Interviewer: The target is a SnoaL-like domain-containing protein from Acidobacteriaceae.

Target sequence: MTDEEKMELAMSFAVAVKTQNRKLLQSLLTDDVVWNLPGTSLMSGQARGVDGIFKRAEILNSYGVTVKVEHIIIGYKDVGLLLHNTGNHGGKILDEHLTTIFILRENKIERLESLISDVPMLNAYFA

Starting minibinder sequence: MTKNEKMLELLGQYKILLKELRKVSKKIKKNGSKKDKKEYRKIKRKIRKVARKLQKPLYDSFN

Backbone model:
Amino acid sequence: MTDEEKMELAMSFAVAVKTQNRKLLQSLLTDDVVWNLPGTSLMSGQARGVDGIFKRAEILNSYGVTVKVEHIIIGYKDVGLLLHNTGNHGGKILDEHLTTIFILRENKIERLESLISDVPMLNAYFA
Amino acid sequence: MTKNEKMLELLGQYKILLKELRKVSKKIKKNGSKKDKKEYRKIKRKIRKVARKLQKPLYDSFN
């Protein structure tokens, strides 16, 4: 994939999540996609398939999380997002920075690895 | 135009420009004309502009 194609993929994912566009999201993913996220929260562990990924997008929205893309970062074989997530839900504050790396297969995302700056805050916010 | 509609529009523009870039790349690989290389650079500049515009609404932290 060219740098521009990686950029398109990352931007498309961010747009799909923010707009809750299931069709767009599905078009970016392999059938066997997995999304790994640390912690012990509702959002933590492994989500599988487009349904699992989309459910996490729905949870982000229902918990009032604002996802801000600070940078799109280009790897040799992959692409990532540097993100700042903020929110206020159920008397709890989310304000943390994370990186999500898209591991690619045949121009689609086969795996997402999210690296979280404040795992205790994540666990409390999505308890 | 809503914020979501603007993001989808900009993404659509990016996808069109990327398709055009691939077409010109194939021409360059085939015969490599000076005019085609100039068109390639022009399309890349447009792509960067659209990407920056798209990042703005993705960057917005206000509801």
């Amino acid at each position: 994939m060219t740098d521009e194609e990686k950029m398109e993929l990352a931007m498309s994912f961010a747009v799909a999540v923010k707009t809750q566009n299931r069709k767009l999201l599905q078009s970016l993913l392999t059938d066997d996609v997995v999304w790994n996220l640390p912690g012990t929260s509702l959002m933590s562990g492994q989500a599988r398939g487009v349904d699992g990924i989309f459910k996490r997008a729905e949870i982000l929205n229902s918990y009032g999380v604002t996802v801000k893309v600070e940078h799109i970062i280009i790897g040799y074989k992959d692409v990532g997002l540097l993100l700042h997530n903020t929110g206020n839900h159920g008397g709890k504050i989310l304000d943390e920075h994370l990186t999500t790396i898209f591991i690619l297969r045949e121009n689609k995302i086969e795996r997402l690895e999210s690296l979280i700056s404040d795992v205790p805050m994540l666990n409390a916010y999505f308890a | 135009m809503t914020k979501n509609e603007k993001m989808l529009e900009l993404l659509g523009q990016y996808k069109i420009l990327l398709k055009e870039l691939r077409k010109v790349s194939k021409k360059i690989k085939k015969n490599g004309s000076k005019k085609d290389k100039k068109e390639y650079r022009k399309i890349k500049r447009k792509i960067r502009k659209v990407a920056r515009k798209l990042q703005k609404p993705l960057y917005d932290s206000f509801n």

Every structure and effect discussed here is predicted, and none is measured.

The first variant combines L11R and K44R. Binder Leu11 rests against target Ser12 and Val15, and binder Lys44 forms a salt bridge with target Glu4. Should this pair be avoided?

Designer: Yes, predicted binding drops sharply, and no reliable pose emerges. Arginine at 11 may force a charge against the nonpolar valine, though the two substitutions cannot be judged separately.

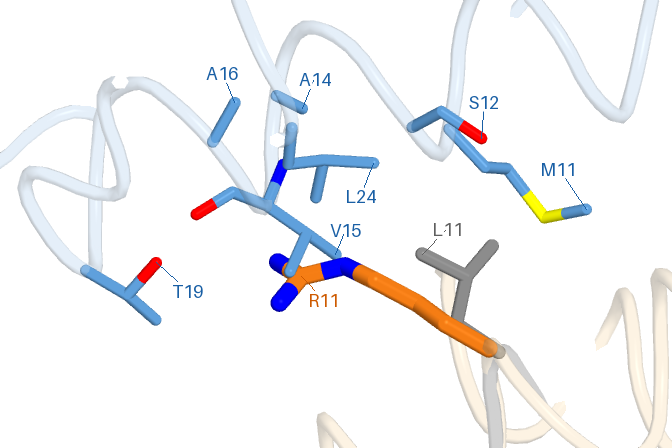
L11R on the parent's pose, with the old side chain gray, the new one orange, and target residues including Ser12 and Val15 blue. Each close-up shows one of several predicted models, with close polar atoms joined by dashes; only those that persist from model to model count as bonds in the text.

Interviewer: Binder Tyr14 hydrogen-bonds to the target's Glu4 backbone and touches its Met7, Glu8 and Met11. Binder Leu54 meets target Met11 and Val15. Is Y14L with L54Y expected to enhance or reduce affinity?

Designer: It is expected to reduce it. The binder's placement becomes uncertain. Leucine cannot supply tyrosine's hydrogen bond, and a hydroxyl at 54 may suit that greasy patch poorly.

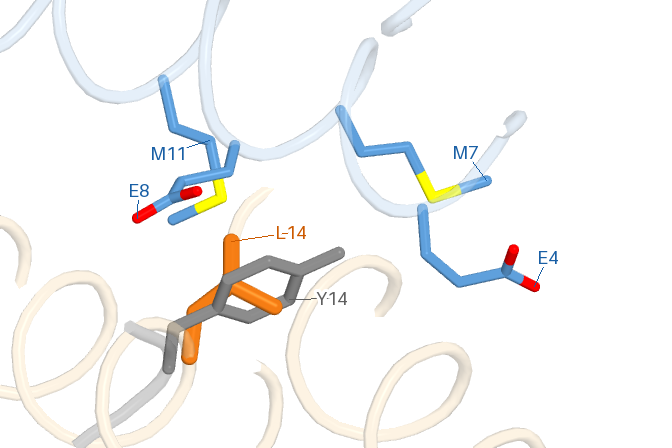
Y14L beside target Glu4, Met7, Glu8 and Met11.

Interviewer: Binder Met7 lies along target Lys18, and binder Leu11 along target Ser12 and Val15. Should M7E with L11Y bind worse than the parent?

Designer: Yes, it is predicted to bind worse. There is no dependable pose to inspect, but a charge and a bulky ring may disrupt close nonpolar packing.

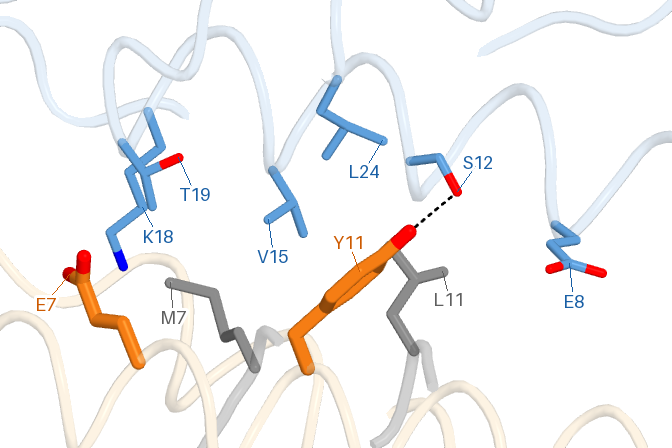
M7E and L11Y near target Ser12, Val15 and Lys18.

Interviewer: Binder Leu18 touches target Glu4, Glu5 and Glu8, while binder Leu54 covers target Met11 and Val15. Would a variant with L18S and L54A lose grip?

Designer: Yes, its modelled grip loosens, and it finds no convincing pose. Both side chains shrink, probably leaving too little surface to pack.

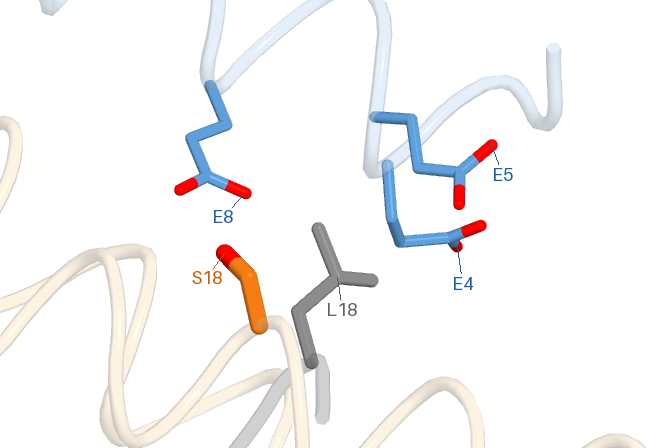
L18S beside target Glu4, Glu5 and Glu8.

Interviewer: Binder Ser61 only grazes target Thr66 and Lys68. How would you classify S61N?

Designer: As affinity-enhancing in the predictions, so it becomes the parent. Asn61 holds no lasting contact, but the pose shifts. Binder Asn4 gains a hydrogen bond to the target's Thr19 backbone, and binder Leu11 and Leu18 reach target Met11 and Met7, respectively. Binder Tyr14 loses its hydrogen bond and some packing. The contacts at 61 do not explain the gain.

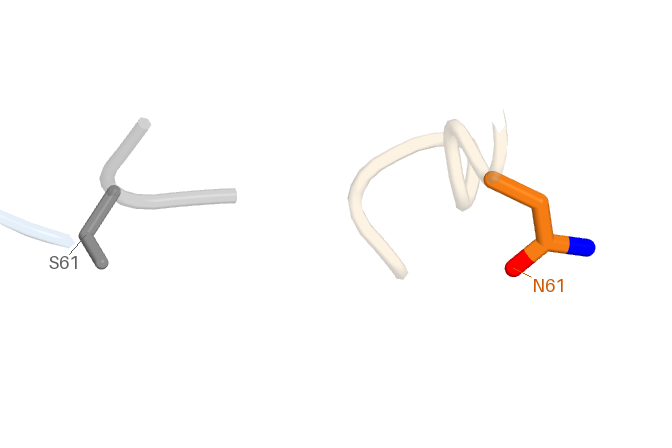
S61N, with the old binder laid onto the new pose and no target residue close enough to draw.

Interviewer: Binder Leu11 now touches target Met11, Ser12 and Val15, and binder Arg22 touches target Thr2 and Glu4. Would L11P with R22I mature affinity?

Designer: No, computed affinity erodes severely, with no trustworthy pose. Proline probably distorts the binder's first helix, and losing the arginine may add to the cost.

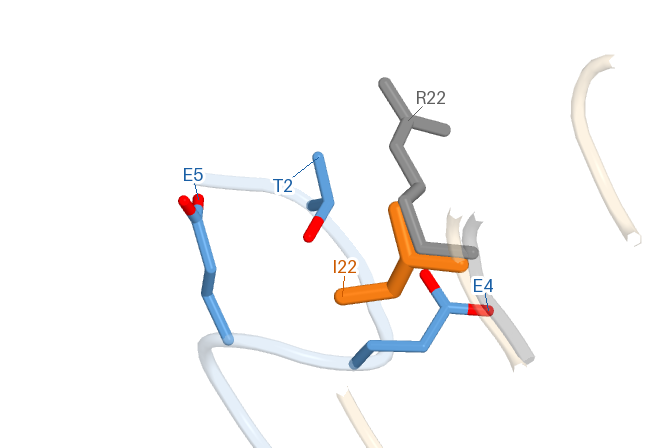
R22I on the parent's pose, near target Thr2, Glu4 and Glu5.

Interviewer: Gln55, in a binder loop, touches target Val69 and hydrogen-bonds to its backbone. Should Q55I be avoided?

Designer: Yes, predicted binding drops. Ile55 meets target Ile72, and the pose shifts, reversing several contact changes that came with S61N. Isoleucine's side chain cannot hydrogen-bond to the target strand, which may contribute.

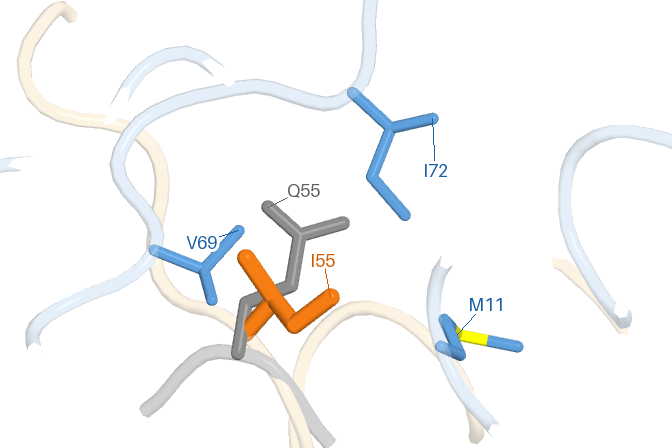
Q55I near target Met11, Val69 and Ile72, with the old binder laid onto the new pose.

Interviewer: Binder Lys15 leans on target Glu8. Is K15T expected to enhance or reduce affinity?

Designer: It is expected to reduce it greatly, and the binder cannot be placed reliably. Threonine is short, uncharged and less comfortable in a helix, so it probably serves this acidic surface poorly.

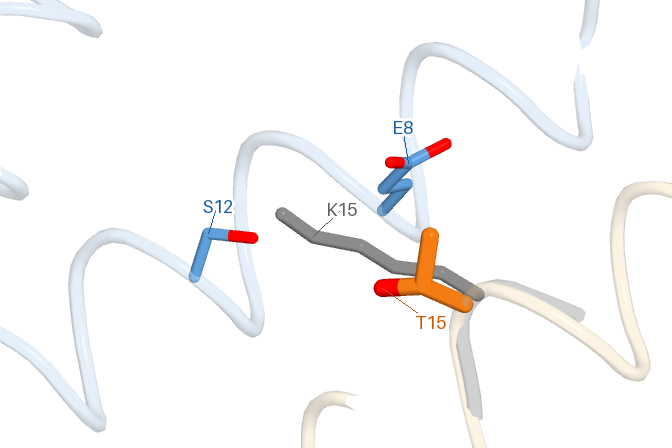
K15T beside target Glu8 and Ser12.

Interviewer: Binder Leu18 contacts target Glu4, Met7 and Glu8, and binder Arg22 contacts target Thr2 and Glu4. Should L18F with R22T bind worse than the parent?

Designer: Yes, far worse by prediction. Phe18 keeps target Glu4 and Met7 but not Glu8, and Thr22 merely brushes Glu4, although binder Tyr59 gains target Lys68. Removing a long, positive side chain near several glutamates is a plausible cause.

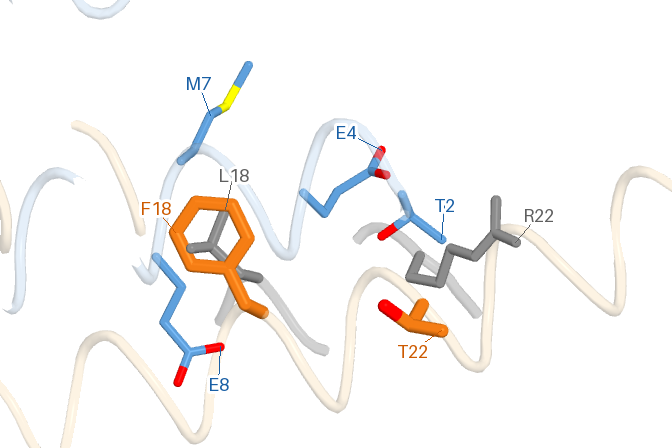
L18F and R22T near target Thr2, Glu4, Met7 and Glu8.

Interviewer: In the binder's second helix, Tyr40 has no stable target contact, and Leu54 now touches only target Met11. Would Y40K with L54F lose grip?

Designer: No, its modelled grip tightens, and both substitutions carry forward. Phe54 spans target Met11, Ala14, Val15, Val69 and Ile72, while Lys40 makes no regular contact. The pose shifts, restoring binder Tyr14's hydrogen bond but costing some contacts, including binder Asn4's bond. The ring probably fills a nonpolar space between the target's helix and strand, though its effect is not isolated.

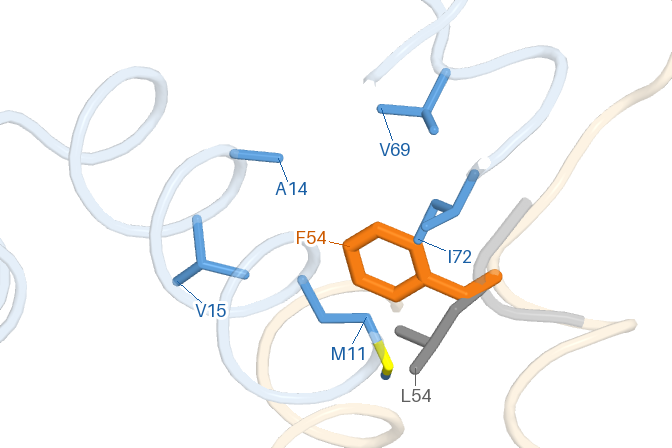
L54F among target Met11, Ala14, Val15, Val69 and Ile72, with the old binder laid onto the new pose.

Interviewer: Binder Gln55 now touches target His71 and Ile72 and hydrogen-bonds to the latter's backbone. Binder Asp60 has no consistent contact. How would you classify Q55V with D60Y?

Designer: As affinity-reducing in the predictions. Val55 touches target Val69, Glu70 and His71, and Tyr60 finds no partner. Binder Lys56 loses its backbone hydrogen bond with target Val69, so weaker bonding along the strand may be responsible.

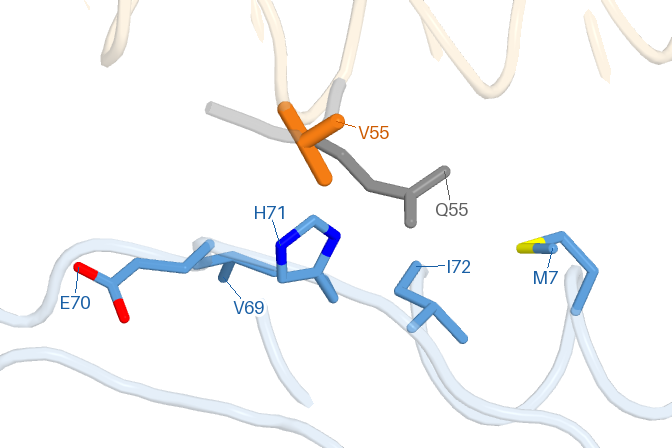
Q55V beside target Val69, Glu70, His71 and Ile72.

Interviewer: Binder Ile47, in the second helix, touches target Glu4. Would I47M mature affinity?

Designer: Yes, computed affinity improves, making this the parent. Met47 still touches Glu4, while binder Lys15 and Arg22 gain packing against target Glu8 and Glu5, respectively. The longer, flexible side chain may let this end of the interface settle.

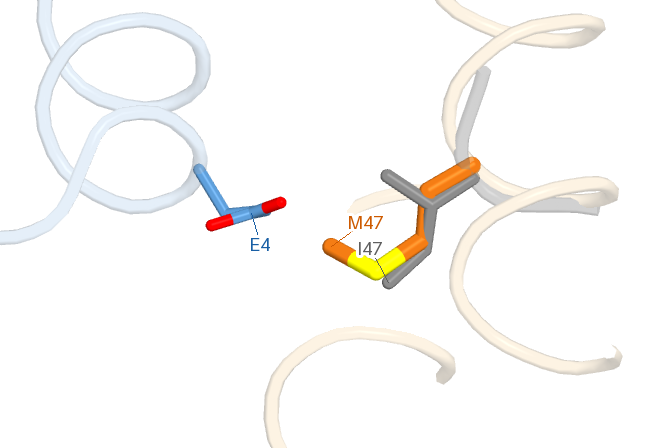
I47M beside target Glu4.

Interviewer: Binder Met7 covers target Ala14, Val15 and Lys18, and binder Met47 meets target Glu4. Should M7I with M47V be avoided?

Designer: Yes, predicted binding falls steeply. Ile7 misses Ala14, Val47 hardly reaches Glu4, and binder Lys44 loses its salt bridge there. Binder Tyr14 and Arg22 also lose packing. Shorter, branched side chains probably lack methionine's reach.

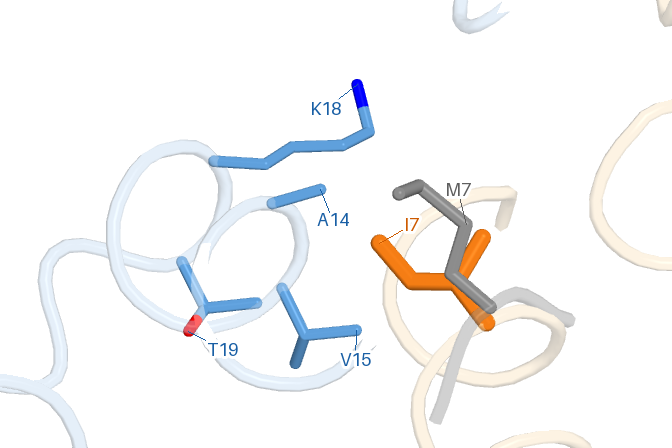
M7I near target Ala14, Val15, Lys18 and Thr19.

Interviewer: Tyr59, in the binder's third helix, has no persistent contact in this parent. Is Y59R expected to enhance or reduce affinity?

Designer: It is expected to do neither, so the parent stays. Arg59 also holds no contact, which may be why the change matters little.

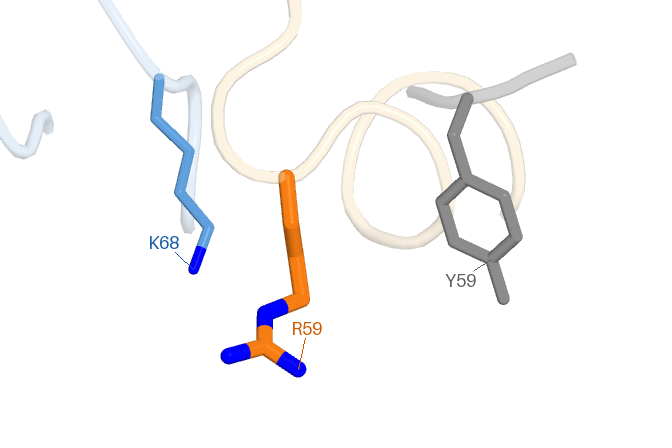
Y59R near target Lys68, with the old binder laid onto the new pose.

Interviewer: Binder Asn4 sits against target Lys18. Should N4I bind worse than the parent?

Designer: Yes, it is predicted to bind far worse, with no credible pose. A small polar side chain may suit this spot because it can hydrogen-bond, as isoleucine's cannot.

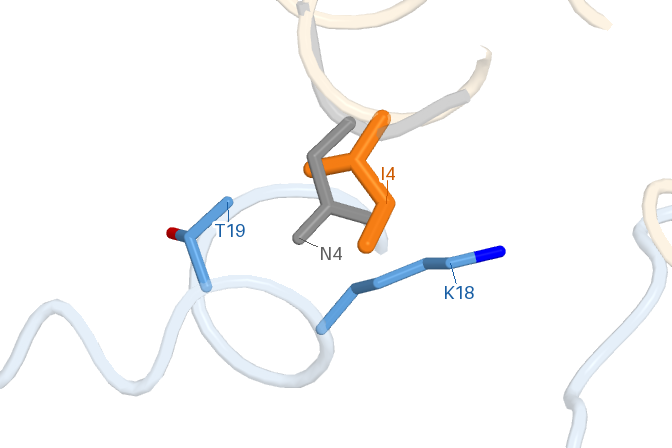
N4I on the parent's pose, beside target Lys18 and Thr19.

Interviewer: Binder Met7 touches target Ala14, Val15 and Lys18, and binder Leu11 touches target Met11, Ser12 and Val15. Would M7L with L11I lose grip?

Designer: Yes, its modelled grip loosens greatly. Leu7 retains only Lys18, Ile11 loses Ser12, and binder Tyr14 stops packing against target Glu4. Both substitutions stay hydrophobic, suggesting that shape matters too.

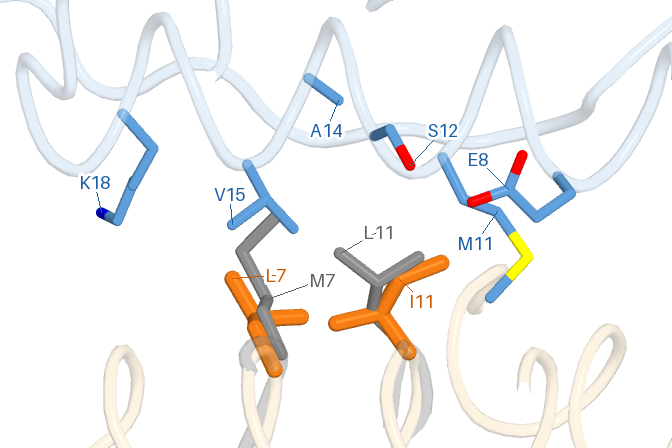
M7L and L11I near target Met11, Ser12, Ala14, Val15 and Lys18.

Interviewer: Binder Lys15 forms a salt bridge with target Glu8. Binder Gln55 touches target His71 and Ile72, bonding to the latter's backbone. How would you classify K15R with Q55T?

Designer: As neutral in the predictions, so neither is kept. Arg15 preserves the bridge and adds a hydrogen bond to target Ser12. Thr55 touches target Val69, Glu70 and His71 without the backbone bond. A gain at 15 may offset a loss at 55.

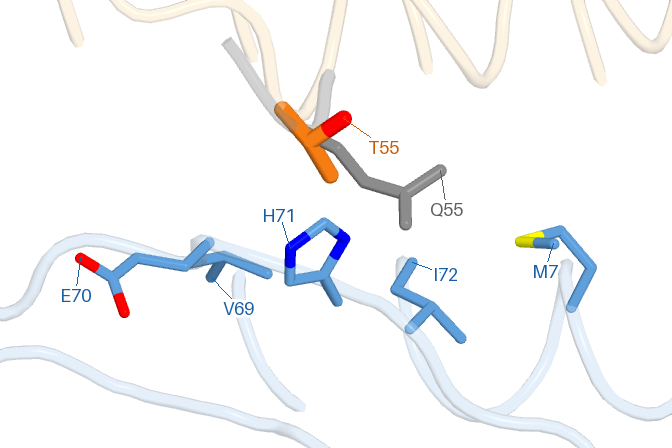
Q55T beside target Val69, Glu70, His71 and Ile72.

Interviewer: Neither Lys3 nor Asn61 of the binder holds a stable target contact. Would K3L with N61Q mature affinity?

Designer: Yes, computed affinity improves, and both are kept. Leu3 rests on target Lys18, while Gln61 has no lasting contact. Binder Asn4 gains a hydrogen bond to that lysine, and binder Lys56 a backbone bond with target Glu70, though binder Phe54 loses target Val69 and Ile72. Replacing a like charge near Lys18 with packing could explain this, but neither substitution appears alone.

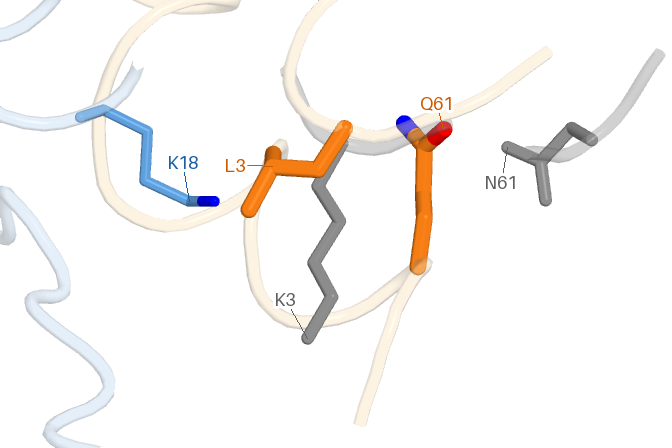
K3L and N61Q, shown with target Lys18.

Interviewer: Which design is best overall?

Designer: That last variant, which carries K3L, Y40K, I47M, L54F and S61Q relative to the start and is predicted to bind far better, with a confidently modelled interface.

Final sequence: MTLNEKMLELLGQYKILLKELRKVSKKIKKNGSKKDKKEKRKIKRKMRKVARKFQKPLYDQFN

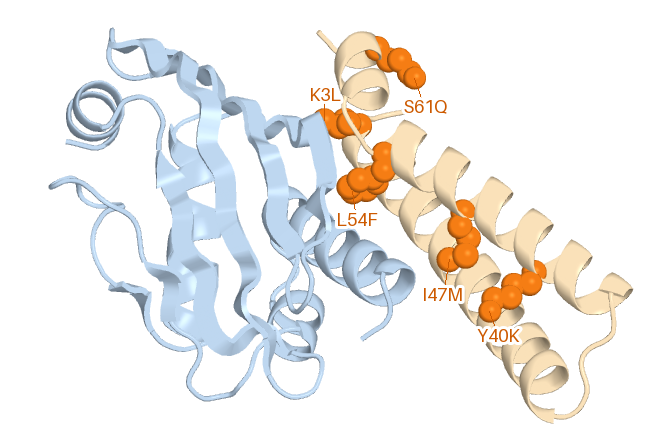
The final complex, with the target pale blue, the binder pale orange, and side chains that differ from the start as orange spheres.

Interviewer: What does this target want from a binder?

Designer: The predictions favor closely fitting nonpolar side chains over target Met11, Ala14 and Val15, supplied by binder Met7, Leu8, Leu11 and Phe54. Around target Glu4, Glu5 and Glu8, they favor positive charges at binder positions 15, 22 and 44, with packing from binder Tyr14, Leu18 and Met47. Target Lys18 pairs well with binder Leu3 and polar Asn4. The target strand from Val69 to Ile72 offers backbone hydrogen bonds to binder Gln55 and the backbone of binder Lys56.

In the binder, single substitutions argue against isoleucine at 4 or 55 and threonine at 15. Paired substitutions argue, less specifically, against replacing Met7, Leu11, Tyr14, Leu18 or Arg22, even with similar hydrophobic residues at 7 and 11.